User: The target is the exodeoxyribonuclease VII small subunit from Actinomycetota: MNDPLSELSARLEEAAQQLRAPDIEVDEALALIEECARLAAEASSQVDQRTRAALEPLPDLPGQLPLPTS

The starting antibody Fv, numbered sequentially along each chain, is: VH: EVQLLESGGGVVQPGGSLRLSCAASGFISEISTDNWVRQAPGRGLEWVSAISGLFGNTYYADSVKGRFTISRDNSKNTLYLQMNSLRAEDTAVYYCAKEEFDPYSPDGSGLSDYWGQGTLVTVSS VL: DIVMTQSPLSLPVTPGEPASISCRSSQSKSPKVSFSSVDWYLQKPGQSPQLLIYLDFFRASGVPDRFSGSGSGTDFTLKISRVEAEDVGVYYCMQNSLGPRTFGQGTRLEIK

Predicted starting complex, target first:
């Protein structure tokens, strides 16, 4: 199955290419920027999930919290 | 806990107007995209309108362009649909739907959606 | 406008068996700005719709991992690896084209 972070990165690169189009309309650019915000938020969630998995090699300990990601 | 409640449905004659409201209880991110979706009795879902989260851009299905207006009052946490020049084919249950994107969600998913129970609009003479 | 065509329209399934629903878009992209995704929704009997899959293959919050989405271009698929009785309802695909959205006509999943 495709890697979620790799897929999100590819979609962000596609959006960036379209934002650089010389004839892009303002409303289209704003819609793309909003979609980029959603893609970035999903990528942040994917990074957080991977960080939490890497920090839990043992069964869950009571009160342990996932490490925040940037 | 987020809950959505639609109101403003009713019976109206063709050519009439109604204003639907969707009040949210609980916290929803102000960057969420908000939608109206309708379902005629015994039929499938039809998207009606959306208002985007960050910039407030509005979008409409061709079947309602020029007749319906979506708006949002974030201070009241309420989404609106002004429906003018109503036609028999606008008869449906109207749902509001809101998305919330939280990259730090406890279950690891970034997106939740919330739907109201719907409000019935009947356009008949 | 984009037309989303689902198949099958009716899908009887034995519990525990897999199910697959297809969705085809009349266009993959707009002529000017091309960025779109497919979402999947379930409407259980007597309930409001709920999101299952967004951005082609991400599961929404609380959706079990027996649900998966895939596809590209104009052809998209929702799969349920093992159907449970609670999965009964009507499934819709929806194409999101940077604002405008279009639902398919729906697929009724039933337990036989």
């Amino acid at each position: 199955m495709n890697d979620p972070l790799s897929e999100l990165s590819a979609r962000l690169e596609e959006a960036a290419q379209q934002l650089r189009a010389p004839d892009i309309e303002v409303d289209e650019a704003l819609a793309l920027i909003e979609e980029c915000a959603r893609l970035a938020a999903e990528a942040s969630s994917q990074v957080d999930q991977r960080t939490r998995a890497a920090l839990e090699p043992l069964p869950d300990l009571p009160g342990q919290l996932p490490l925040p990601t940037s | 806990e987020v809950q959505l409640l639609e109101s403003g449905g009713g019976v109206v004659q063709p050519g009439g107007s109604l204003r639907l409201s969707c009040a949210a209880s609980g916290f929803i991110s102000e960057i969420s995209t908000d939608n109206w979706v309708r379902q005629a009795p015994g039929r499938g879902l039809e998207w009606v309108s959306a208002i985007s989260g960050l910039f407030g851009n509005t979008y409409y299905a061709d079947s309602v362009k020029g007749r319906f207006t979506i708006s949002r009052d974030n201070s009241k946490n309420t989404l609106y649909l002004q429906m003018n020049s109503l036609r028999a084919e606008d008869t449906a249950v109207y749902y509001c739907a809101k998305e919330e994107f939280d990259p730090y969600s406890p279950d690891g998913s970034g997106l939740s959606d919330y739907w109201g129970q719907g409000t019935l609009v009947t356009v008949s003479s | 406008d984009i037309v989303m065509t689902q198949s099958p329209l009716s899908l009887p399934v034995t519990p525990g068996e897999p199910a697959s629903i297809s969705c085809r878009s009349s266009q993959s992209k707009s002529p000017k700005v091309s960025f779109s995704s497919v979402d999947w929704y379930l409407q259980k009997p007597g309930q409001s719709p709920q999101l299952l899959i967004y951005l082609d293959f991400f599961r929404a919050s609380g959706v079990p991992d027996r649900f998966s989405g895939s596809g590209s271009g104009t052809d998209f698929t929702l799969k349920i690896s093992r159907v449970e009785a609670e999965d009964v309802g009507v499934y819709y695909c929806m194409q999101n084209s940077l604002g405008p959205r279009t639902f398919g006509q729906g697929t009724r999943l039933e337990i036989k």

Model: All complexes here are modeled, so structures and binding outcomes are predictions, not measurements.

User: Suppose we mutate F to Y at position L:35, with L: and H: marking the light and heavy chains and target residues unprefixed. Would binding suffer?

Model: No, it is predicted to stay about the same, so the starting design remains the baseline. In CDR-L1, L:F35 rests against R11, L32, E35 and L39. Tyrosine gives up R11 and L39 but hydrogen-bonds to E35, apparently an even trade.

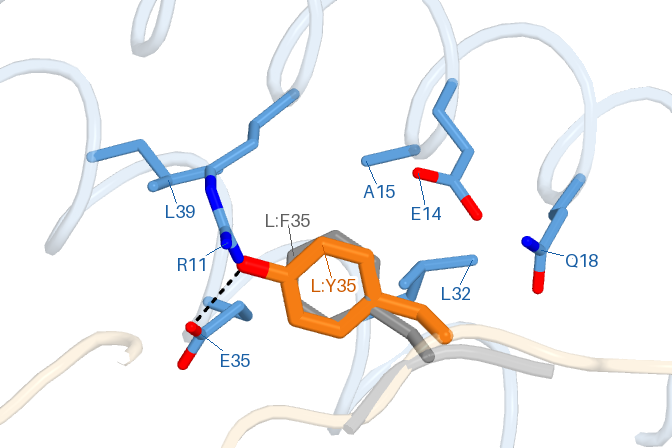
F to Y at position L:35 near R11, L32, E35 and L39, with the old side chain gray, the new one orange and target residues blue. Here and below, any dashes link polar atoms that lie close in one sampled model; the text counts only contacts that most of the models share.

User: Estimate whether F to L at position L:58 improves, impairs or maintains binding.

Model: It likely maintains it, and the baseline stands. This CDR-L2 ring reaches P4, L8, E42 and Q46. Leucine keeps only E42, but neighboring L:F57 picks up P4, which may compensate.

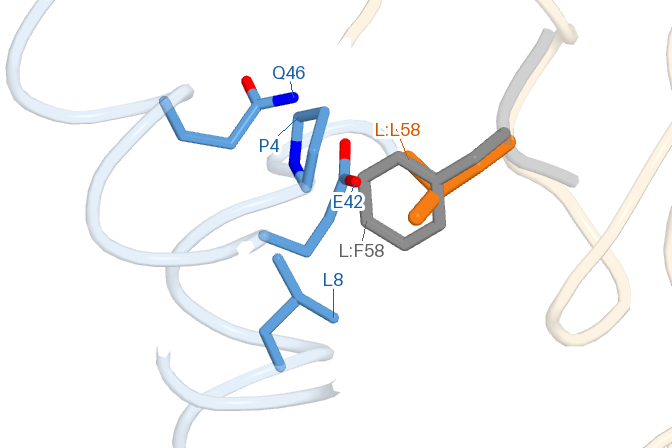
F to L at position L:58, with P4, L8, E42 and Q46.

User: Does the mutant with L to R at position H:54 bind less well than the baseline?

Model: No, about as well in the prediction, so it is not adopted. Arginine keeps this CDR-H2 position against E34 and adds A37, but forms no salt bridge. The backbone hydrogen bonds from H:54 and H:F55 to E34 disappear.

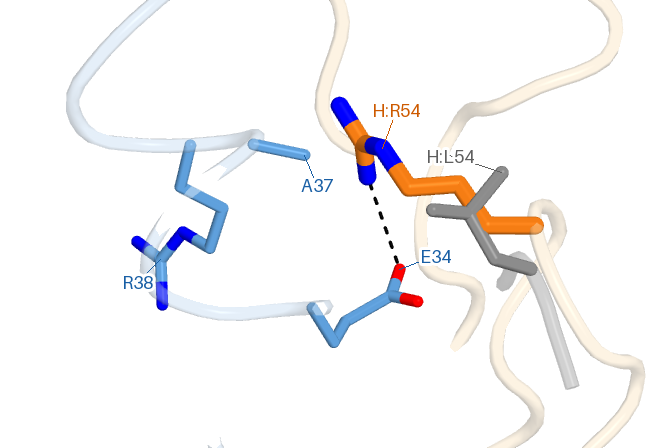
L to R at position H:54, with E34, A37 and R38.

User: What is your best estimate for L to V at position L:55: stronger, weaker or preserved binding?

Model: Weaker, by this estimate, so we keep leucine. In CDR-L2, L:L55 makes a hydrophobic contact with L39. Valine may be too short to reach, but its placement is too uncertain to tell.

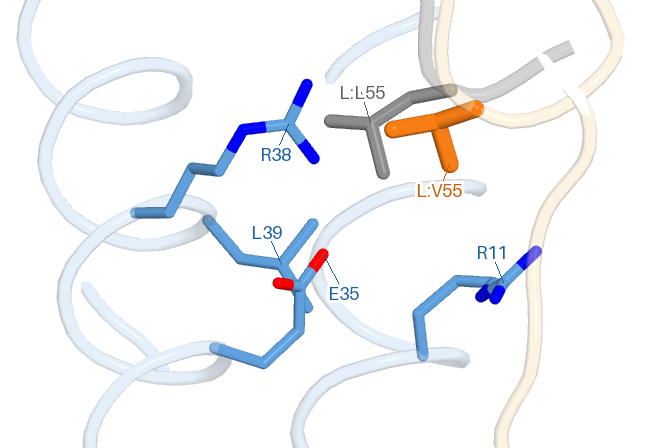
L to V at position L:55, with R11, E35, R38 and L39.

User: Does G to A at position H:110 make the antibody bind less or more avidly?

Model: More avidly, as modeled, and this mutant becomes the baseline. The CDR-H3 glycine only grazes E42 and S45. Alanine settles against A41 and E42, with a backbone hydrogen bond to E42. Its methyl group plausibly fills a small gap and steadies the loop.

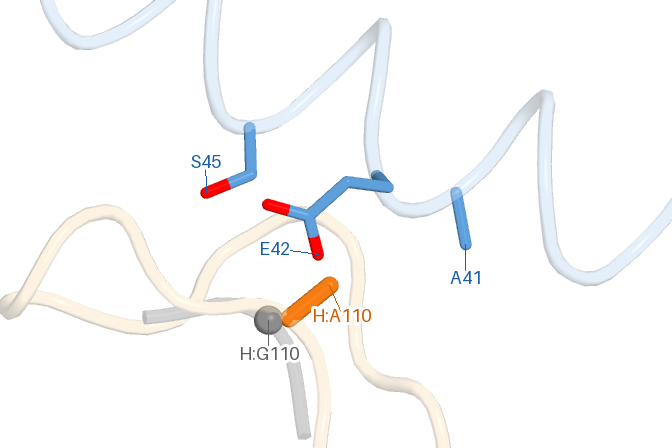
G to A at position H:110, with A41, E42 and S45.

User: Suppose we change F to L at position H:55. Would that make a poorer binder?

Model: Yes, a poorer one is predicted, so phenylalanine stays. Its CDR-H2 ring covers L30, I33 and E34. Leucine lies only against L30, and a backbone hydrogen bond to E34 seems not to replace the lost nonpolar coverage.

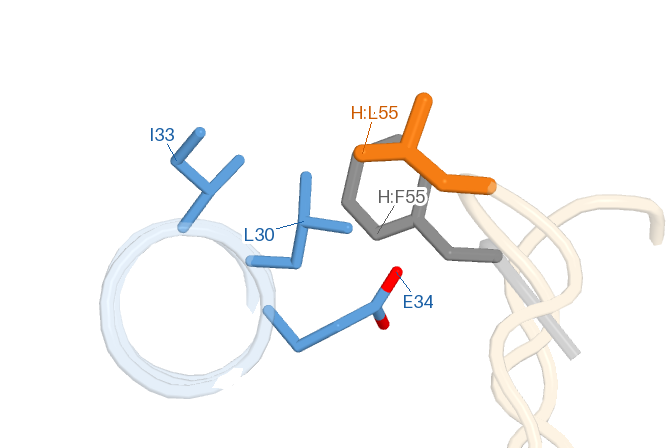
F to L at position H:55, with L30, I33 and E34.

User: Estimate the effect of Y to L at position H:59.

Model: It likely impairs binding and is dropped. This CDR-H2 tyrosine just brushes A31, and leucine makes no lasting target contact. L:L98 also loses E35, so the ring may support neighboring binder residues.

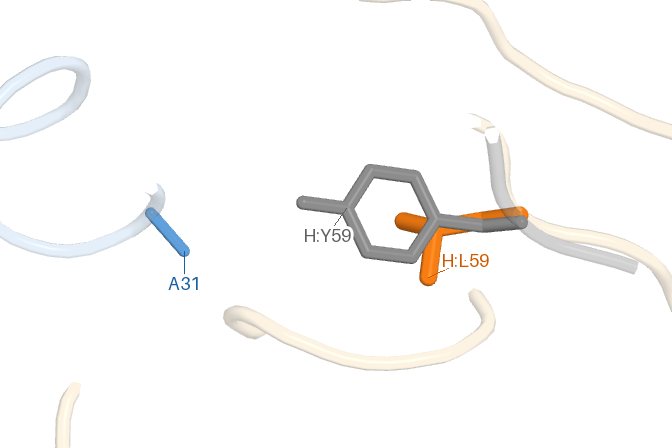
Y to L at position H:59, with A31.

User: Does combining N to Y at position H:57, F to A at position L:35 and L to F at position L:55 leave binding below the baseline?

Model: Yes, predicted binding falls, and all are discarded. H:Y57 in CDR-H2 firms up a faint contact with D27, and L:F55 adds R38 to L39. But L:A35 abandons R11, E14 and L32 and scarcely reaches E35. Losing that ring is a plausible cause, though no mutation is isolated.

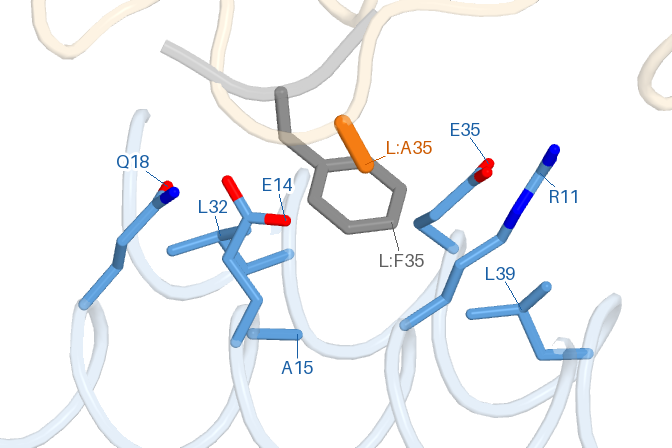
F to A at position L:35, with R11, E14, L32, E35 and L39.

User: What is your estimate for N to S at position H:57, P to S at position L:31 and F to L at position L:58 together?

Model: They strengthen binding, by this estimate, and form the new baseline. H:57 trades faint contacts with D27, L30 and A31 for one with E34. L:31 in CDR-L1 has no stable target contact either way. L:L58 again keeps only E42 while L:F57 gains P4. These contacts do not explain the gain, and no single mutation can be credited.

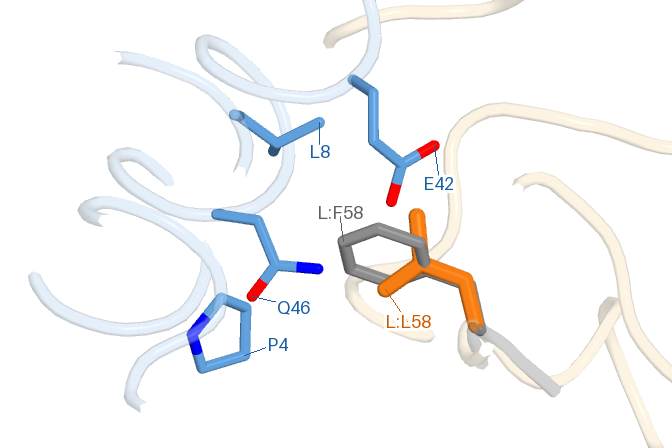
F to L at position L:58, with P4, L8, E42 and Q46.

User: With P to A at position H:106, L to S at position L:58 and L to I at position L:98, is binding less or more avid?

Model: Less avid in the model, so the baseline holds. H:A106 in CDR-H3 turns a glancing contact with R52 into a backbone hydrogen bond, and L:S58 hydrogen-bonds to E42 instead of leaning on it. In CDR-L3, L:I98 keeps A31 and L32 but loses E35. Reduced packing may outweigh the new bonds, but the effects cannot be separated.

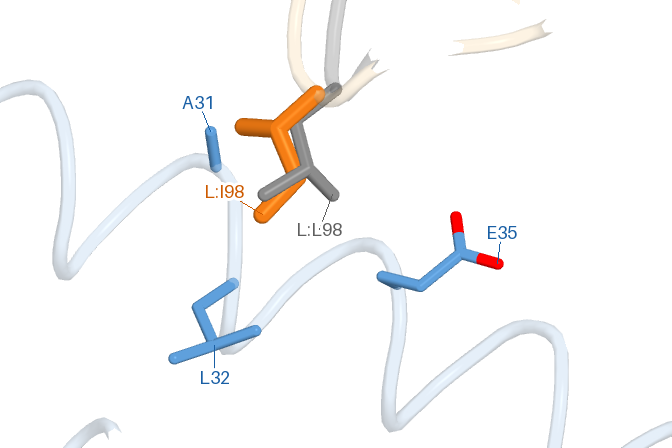
L to I at position L:98, with A31, L32 and E35.

User: Suppose F to W at position H:101 were present. Would binding be poorer?

Model: No, it is predicted to be better, giving a new baseline. This CDR-H3 position shifts from A41 to R38, and a broad indole suits an arginine side chain. H:I31 also meets R38, while the backbones of H:P103 and H:S105 gain hydrogen bonds to S44 and S45, respectively, suggesting a better-seated loop.

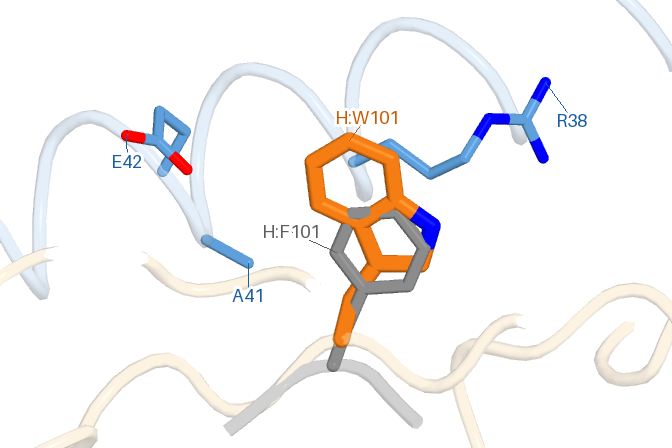
F to W at position H:101, with R38, A41 and E42.

User: Estimate what W to Y at position H:101 does.

Model: It likely impairs binding, so tryptophan stays. Tyrosine still meets R38, but H:I31 loses R38 and H:P103 loses its bond to S44. Although new hydrogen bonds form elsewhere, the smaller ring seems to support this arrangement less well.

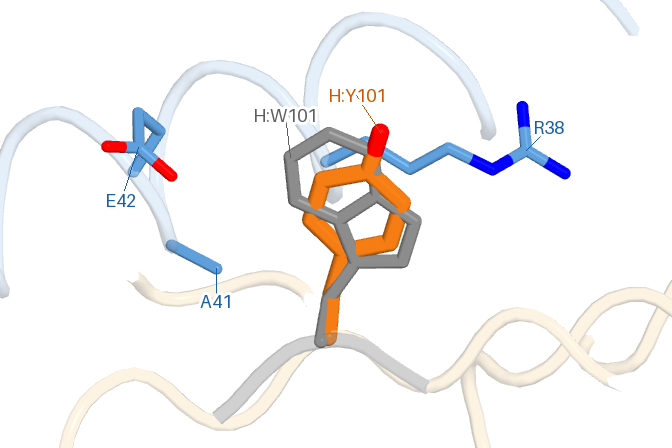
W to Y at position H:101, with R38, A41 and E42.

User: Does the mutant with P to D at position H:106 bind less well?

Model: No, about as well by prediction, leaving the baseline unchanged. Proline skims Q49 and R52, whereas aspartate forms a salt bridge with R52. The loop gains other hydrogen bonds but loses the one between the H:P103 and S45 backbones, so the changes may cancel.

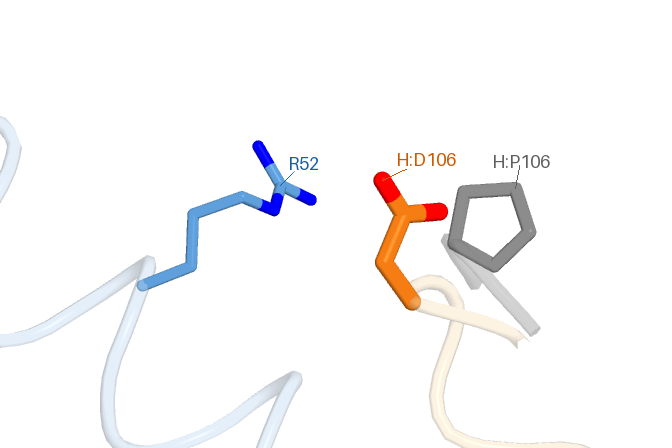
P to D at position H:106, with R52.

User: What is your best estimate for L to F at position L:98?

Model: It weakens binding, by this estimate, and leucine stays. Phenylalanine retains L32 and E35 but loses A31, while L:V33 loses I24 and L:F35 loses A15. The bulkier ring may disturb the fit of nearby CDR-L1.

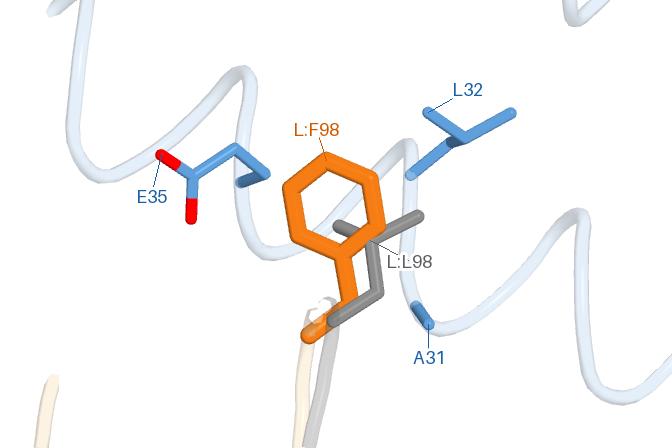
L to F at position L:98, with A31, L32 and E35.

User: Is binding less or more avid with S to T at position H:52, F to L at position H:55 and S to N at position H:109?

Model: Less avid, as modeled, so none is kept. H:T52 preserves the CDR-H2 hydrogen bond to E34, and H:N109 in CDR-H3 gains a backbone bond to S45. H:L55 again loses I33. Its earlier predicted cost alone makes it a suspect, without clearing the others.

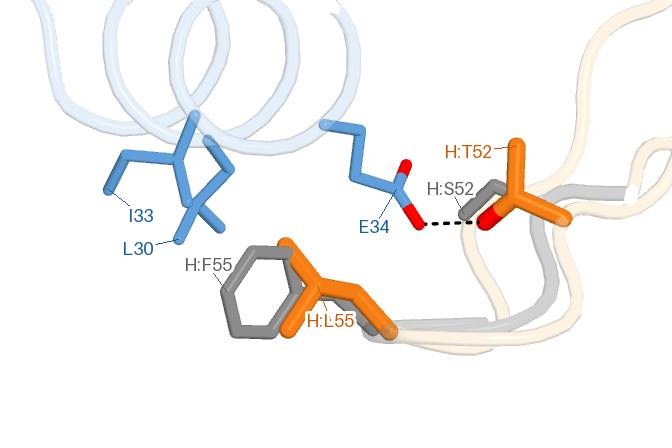
F to L at position H:55 and S to T at position H:52, with L30, I33 and E34.

User: Suppose we combine P to M at position H:103, G to S at position H:108 and K to H at position L:32. Would the binder be poorer?

Model: Yes, poorer in the prediction, so the baseline stays. In CDR-H3, H:M103 keeps A41 and S44 but loses the backbone bond to S45, while H:S108 gains backbone bonds to S45 and Q49. In CDR-L1, L:H32 nearly lets go of E28, which lysine's positive charge suits, and L:V33 loses I24 and L32. Either loop could be responsible.

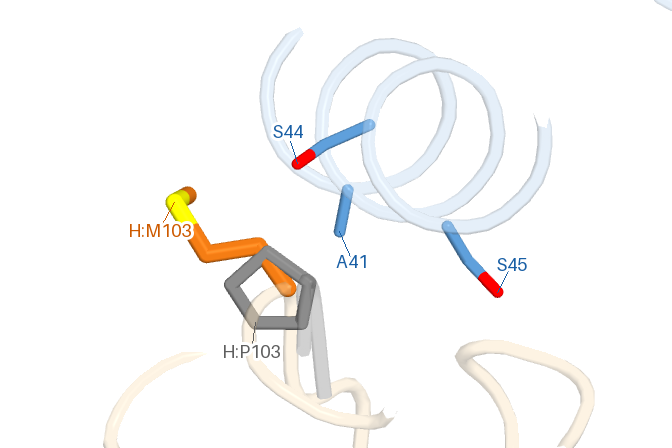
P to M at position H:103, with A41, S44 and S45.

User: Which design is best overall, and what does this target want?

Model: The best carries H:S57, H:W101, H:A110, L:S31 and L:L58. Its interface is confidently modeled, and its predicted binding is far better than the start's: VH: EVQLLESGGGVVQPGGSLRLSCAASGFISEISTDNWVRQAPGRGLEWVSAISGLFGSTYYADSVKGRFTISRDNSKNTLYLQMNSLRAEDTAVYYCAKEEWDPYSPDGSALSDYWGQGTLVTVSS VL: DIVMTQSPLSLPVTPGEPASISCRSSQSKSSKVSFSSVDWYLQKPGQSPQLLIYLDFLRASGVPDRFSGSGSGTDFTLKISRVEAEDVGVYYCMQNSLGPRTFGQGTRLEIK

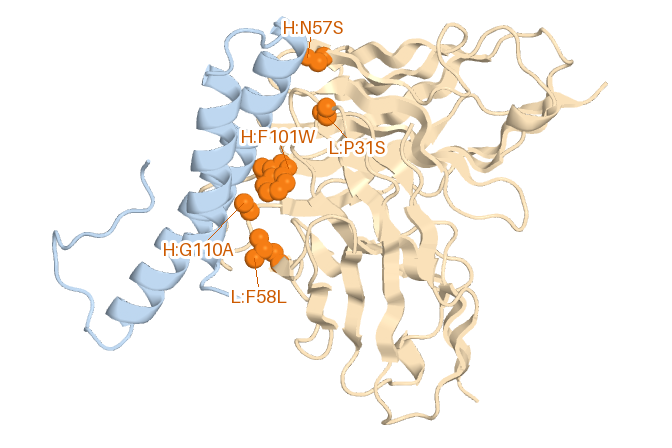
The final complex, with the target pale blue, the binder pale orange and side chains differing from the start as orange spheres.

The predictions favor close nonpolar packing along the target's helices: tryptophan at H:101 against R38, alanine at H:110 against A41 and E42, and phenylalanine at H:55 over L30 and I33. In the light chain, they favor an aromatic ring at L:35 by L32 and E35, leucine at L:55 against L39, and leucine at L:98 beside A31.

Polar anchors surround these contacts, with H:S52 and the CDR-H2 backbone holding E34, the CDR-H3 backbone holding S44 and S45, L:Y54 bonding to E42 and L:D56 pairing with R11.

The predictions argue against shrinking H:55, H:59, H:101 or L:55, or enlarging L:98. Positions H:54, H:106 and L:58 tolerate some change, but an added charge or hydrogen bond does not by itself promise better predicted binding.